An isoleucine sits partway along a helix of bacterial cyclic pyranopterin monophosphate synthase, in a hydrophobic patch fringed with charged residues. That patch was the site for an 86-residue minibinder.

The target sequence: MKMVDVGDKPKTERVAVATARLRMLPATRERILAGQVEKGDVLAAARIAGIMAAKRTPDFVPLCHPIALAGVDVTLTPVDEGLEVRVRVKTVDRTGVEMEALTAACAAALTVYDMCKSVDRGMVIEAVQLDHKSGGRSGTWEREAP

The starting binder: MTNAEFFEEMAEFVGANRDSRRRLQGFGRRAYAYIQEQLKTATGRERRNLRVGIMAAELLQSPNIDDYTIDAIHDYAADANPDLRR

Every structure and effect described here came from computational prediction, and none was measured.

In the starting model, that isoleucine, target I48, was surrounded by V52 and M55 from the binder's third helix and Y76 from its fourth. Nearby, binder E58 and D75 formed salt bridges with target R56 and R47, respectively. Each round mutated the template, meaning the best design so far, and was judged against it.

Round 1 changed Y to W at position 68 and A to W at position 72, both in the binder's fourth helix. Y68 had rested on target D73, while A72 only grazed target R47, I48 and I51. The bottom line on the pair was far poorer predicted binding. No reliable bound arrangement emerged. Two tryptophans may have been too bulky, though neither could be blamed alone.

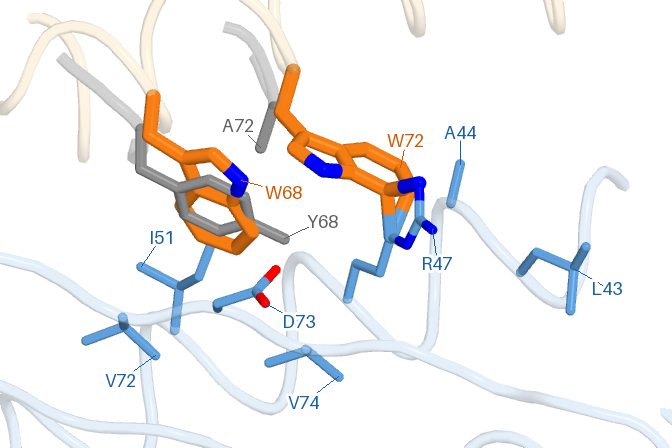
Y to W at position 68 and A to W at position 72, with old side chains gray, new ones orange, and target residues, including R47, I51 and D73, blue. The close-ups each come from a single predicted structure, whose polar contacts are dashed; the text counts only contacts that most of the models share.

Round 2 changed I to M at position 73, where the binder's isoleucine just brushed target I48. Edited this way, the binder was expected to bind much less strongly. It could not be placed on the target with confidence. With so little direct contact, I73 may have mattered mainly for holding the binder's helices together.

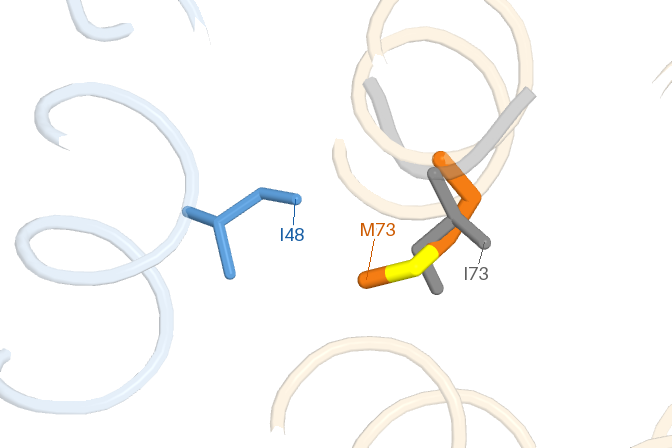
I to M at position 73, beside target I48.

Round 3 changed M to Q at position 55, whose methionine lay against target I48 and M52. When this mutation entered the template, predicted binding weakened. Glutamine kept the M52 contact but lost I48, probably because a polar amide suited the hydrophobic patch less well than a methionine of similar length.

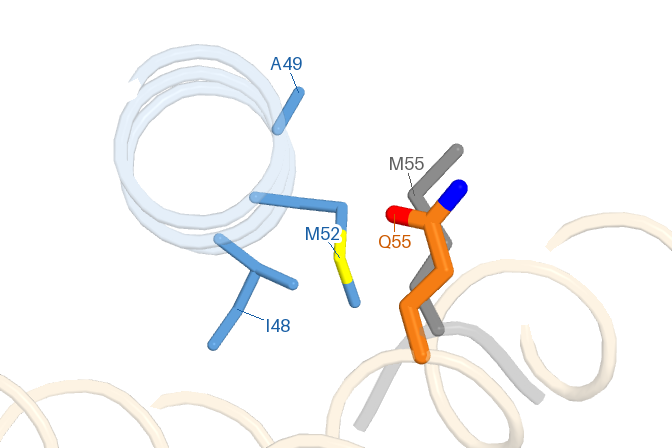
M to Q at position 55, with target I48, A49 and M52.

Round 4 changed R to Y at position 48 of the binder. The arginine had formed a salt bridge with target D114 and leaned on target M115 and K39, close to the lysine's positive charge. The mutation greatly boosted predicted affinity, and the variant became the template. Tyrosine kept only the K39 contact, while binder M55 gained one with target A49. Removing the repulsion while offering the lysine an aromatic ring plausibly outweighed the lost salt bridge.

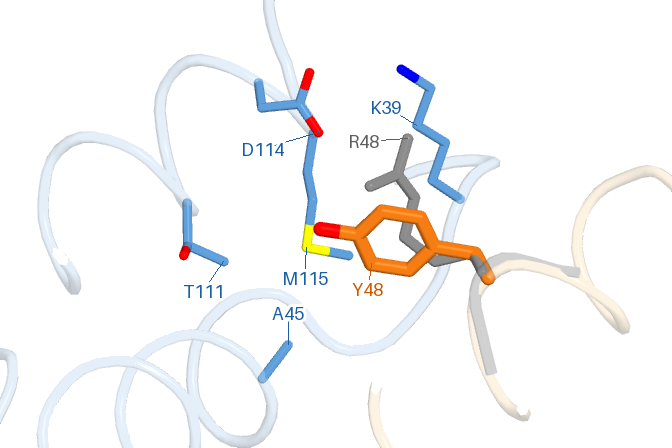
R to Y at position 48, with target K39, D114 and M115.

Round 5 changed D to K at position 71, which had only marginal contact with target R47. Set against the template, the variant's computed affinity came out behind. Lysine hardly reached R47 either, and binder M55 lost its contact with target A49. Turning a negative charge positive near an arginine may have been unfavorable even at a distance.

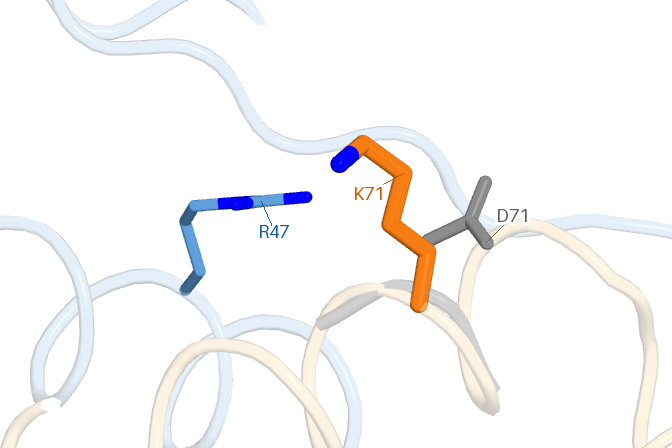
D to K at position 71, near target R47.

Round 6 changed T to K at position 69, where the threonine sat against target I51. The mutation seemed to hurt predicted binding badly. The model gave no dependable placement, so the new contacts were unknown. A long, charged side chain was probably hard to fit where a compact one had met a hydrophobic surface.

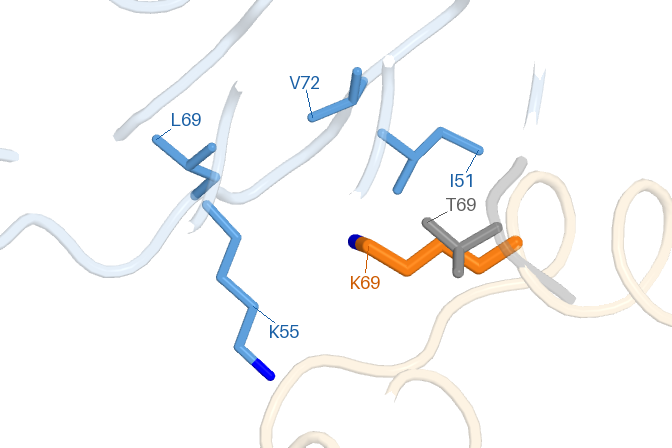
T to K at position 69, with target I51, K55, L69 and V72.

Round 7 changed D to E at position 75, the binder's salt-bridge partner for target R47. The upshot was essentially unaffected predicted binding, and the template stayed. Glutamate made the same bridge, although binder R45 lost a contact with target G40. The pairing apparently tolerated an extra carbon in the acidic side chain.

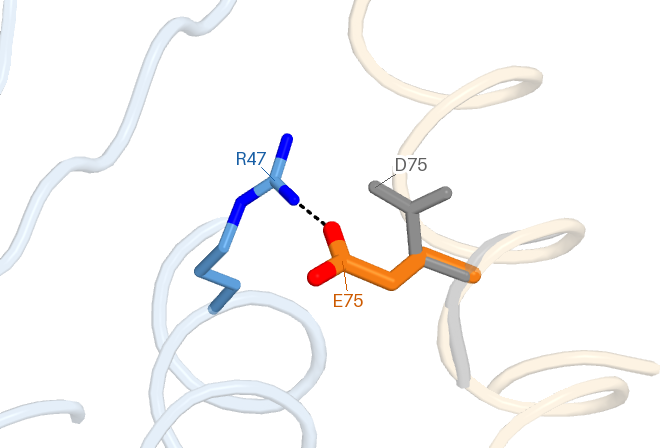
D to E at position 75, with target R47.

Round 8 changed A to L at position 72, which in this template rested on target R47. With that mutation, the binder was predicted to hold the target far less strongly. Leucine touched both R47 and target I48, but binder D75 lost its salt bridge, binder M55 lost target M52, and binder R45 lost a hydrogen bond to the backbone of target V37. The larger side chain seemed to gain its contact by wedging others apart.

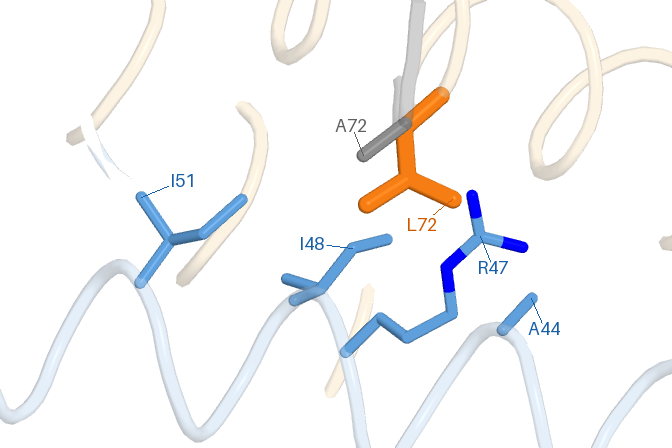
A to L at position 72, among target A44, R47, I48 and I51.

Round 9 changed A to S at position 56 and I to L at position 73. Both original residues had only skimmed target I48. When the pair was introduced, modelled binding weakened sharply. Serine still scarcely met I48 and leucine now pressed against it, so the contacts did not explain the loss. Either mutation might have disturbed the binder's internal packing.

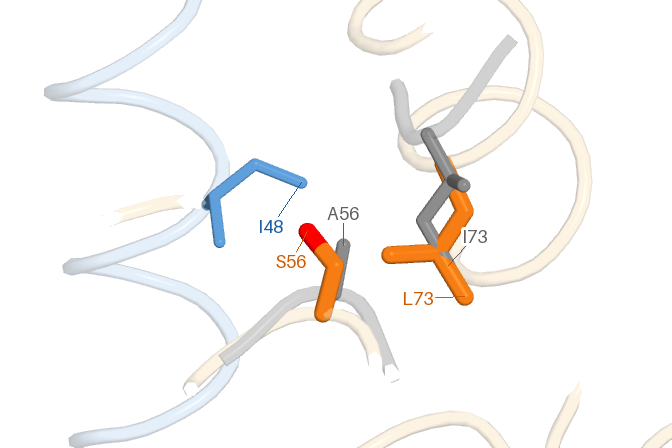
A to S at position 56 and I to L at position 73, with target I48.

Round 10 changed A to W at position 72 and Y to F at position 76. The alanine had touched target R47, and the tyrosine had covered target A44 and I48. Together the mutations severely compromised predicted affinity, leaving no trustworthy model of the complex. Crowding at position 72 would fit the earlier leucine result, but phenylalanine was never tested alone.

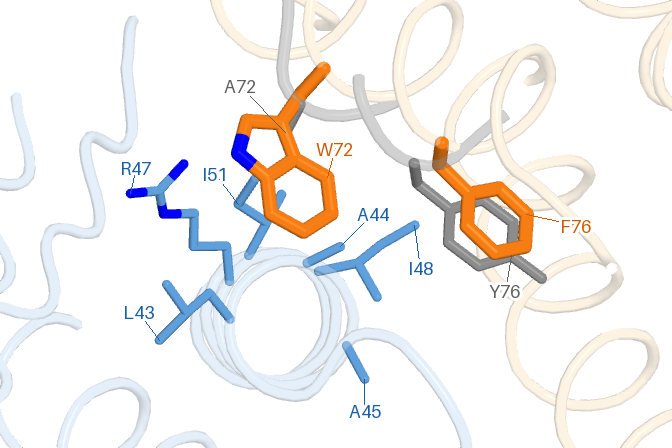
A to W at position 72 and Y to F at position 76, with target A44, R47, I48 and I51.

Round 11 changed S to D at position 62 and D to A at position 79. The serine, in a binder loop, had hardly reached target K55, while the aspartate lay against the similarly charged target D41. The variant's predicted affinity came out ahead, and both mutations joined the template.

Binder D62 now formed a salt bridge with K55, and binder A79 touched D41 without a charge clash. Binder Y68 also gained target V72, while binder R45 and M55 lost target G40 and A49, respectively. Adding an attraction and removing a repulsion could each have helped, and this round did not separate them.

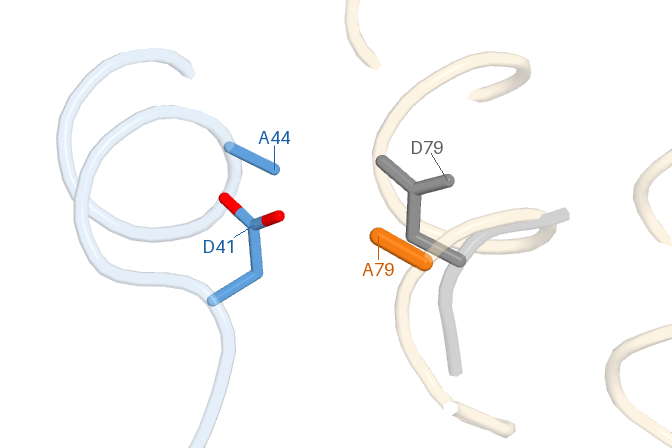
D to A at position 79, with target D41 and A44.

Round 12 changed D to L at position 62, replacing the aspartate that had just paired with target K55. This appeared to hurt computed binding. Leucine still lay against the lysine but could not form a salt bridge, which suggested that an opposite charge was worth more here than simple contact.

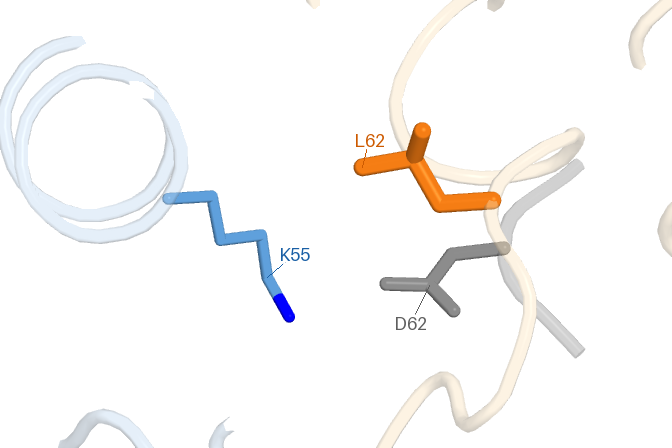
D to L at position 62, beside target K55.

Round 13 changed R to N at position 45 and L to I at position 59. The arginine had touched target K39 and hydrogen-bonded to the backbone of target V37 and E38, while the leucine spanned target I51, M52 and K55. The net result was poorer predicted binding. Asparagine kept only the E38 bond, isoleucine lost K55, and binder Y68 slipped off target V72. Shorter reach at 45, different branching at 59, or both could have been responsible.

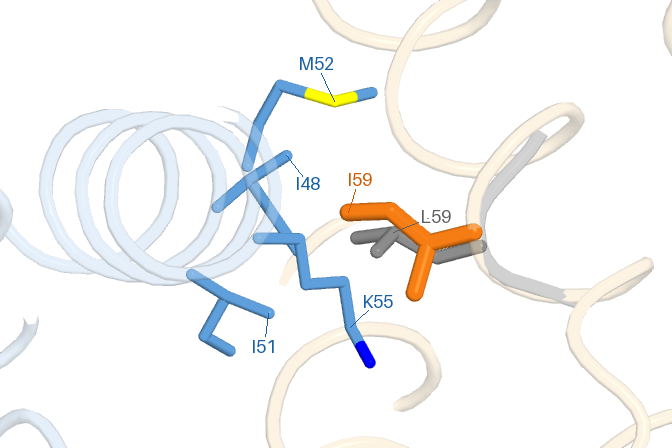
L to I at position 59, with target I48, I51, M52 and K55.

Round 14 changed P to R at position 82, a spot in the binder's fourth helix with no consistent target contact. So edited, the binder was expected to bind more strongly, and it became the template. The arginine found no lasting partner either. However, binder R86 gained a hydrogen bond to the backbone of target G35, while binder R45 lost its bonds to target V37 and E38. Proline restricts the backbone, so replacing it may have let the binder's tail settle differently.

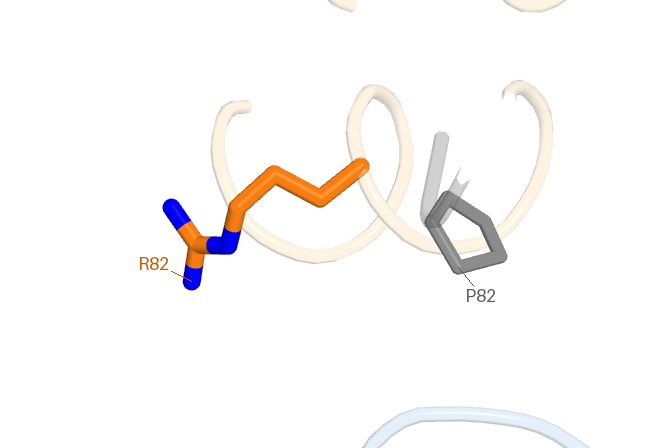
P to R at position 82, with no target residue near enough to be drawn.

Round 15 changed L to Q at position 59, again replacing the leucine that lay across target I51, M52 and K55. Once this was in the template, predicted binding fell steeply. Glutamine kept M52 and hydrogen-bonded to K55, but gave up I51. Binder M55 also lost target I48, and binder D62 lost its salt bridge. One new hydrogen bond apparently could not make up for the lost hydrophobic fit and its knock-on effects.

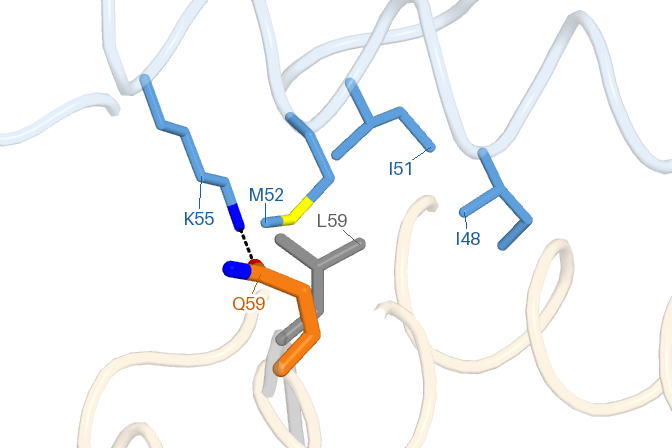
L to Q at position 59, with target I48, I51, M52 and K55.

Round 16 changed A to L at position 72 on the updated template, where the alanine still touched target R47. The mutation heavily compromised modelled affinity, as it had before. Leucine again added target I48, while binder D75 lost R47 and binder M55 lost target M52. Binder D66 also parted from target A70. New contacts from binder R45 to target E38 and binder M55 to target A49 did not compensate, strengthening the inference that space here was tight.

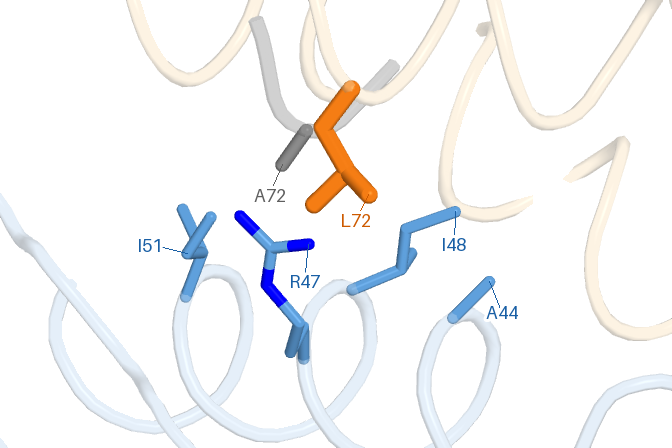
A to L at position 72, with target A44, R47, I48 and I51.

Round 17 changed R to Q at position 86, whose arginine hydrogen-bonded to the backbone of target G35. Against the template, predicted affinity came out about even, and arginine was retained. Glutamine made no persistent target contact, but binder R45 regained its bond to the backbone of target E38. Either the two bonds traded off, or the G35 bond had contributed little to the gain in round 14.

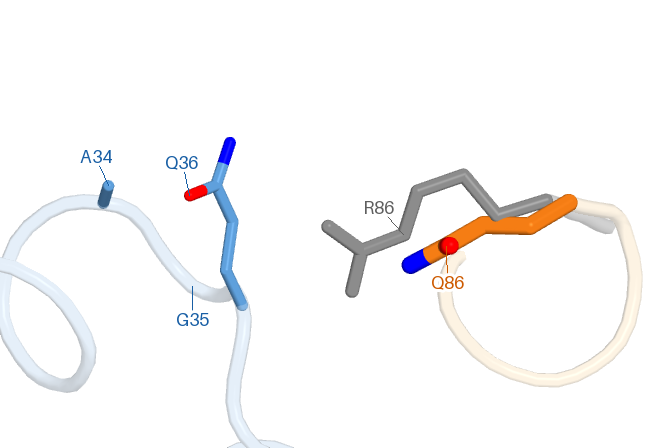
R to Q at position 86, with target A34, G35 and Q36.

The best design overall was the template from round 14, predicted to bind far better than the start and with a confidently modelled interface. It carried R to Y at position 48, S to D at position 62, D to A at position 79 and P to R at position 82.

Its sequence: MTNAEFFEEMAEFVGANRDSRRRLQGFGRRAYAYIQEQLKTATGRERYNLRVGIMAAELLQDPNIDDYTIDAIHDYAAAANRDLRR

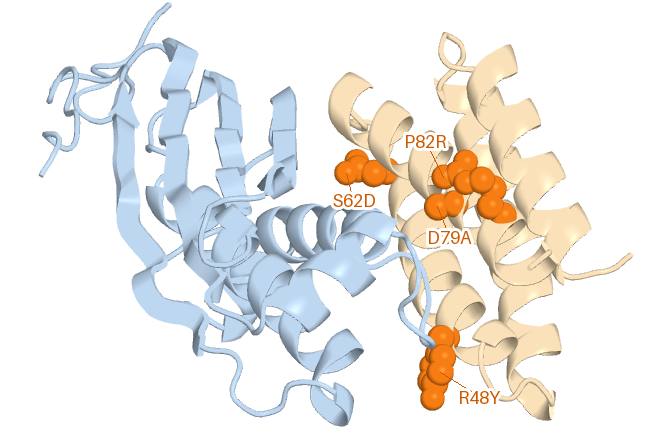
The whole final complex, with the target pale blue, the binder pale orange, and side chains that differ from the start as orange spheres.

For this target, the predictions favored a close-fitting, largely hydrophobic center, with binder V52, M55, L59, T69 and Y76 covering the helix around target I48, I51 and M52. Methionine at 55 and leucine at 59 both beat polar glutamine, and compact threonine at 69 beat lysine. Alanine was preferred at binder position 72, and every variant that replaced binder I73 fared far worse, despite its slight contact with the target.

Around that center, the predictions favored acids facing the target's basic residues: D or E at binder position 75 for target R47, and D at 62 for target K55, alongside the untested pairing of binder E58 with target R56. They also favored tyrosine at binder position 48 against target K39, arginine over proline at 82 and, as part of a double mutation, alanine at 79 beside target D41. The things to avoid, by these predictions, were extra bulk at position 72, polar replacements over the hydrophobic patch, and like charges facing each other along its rim.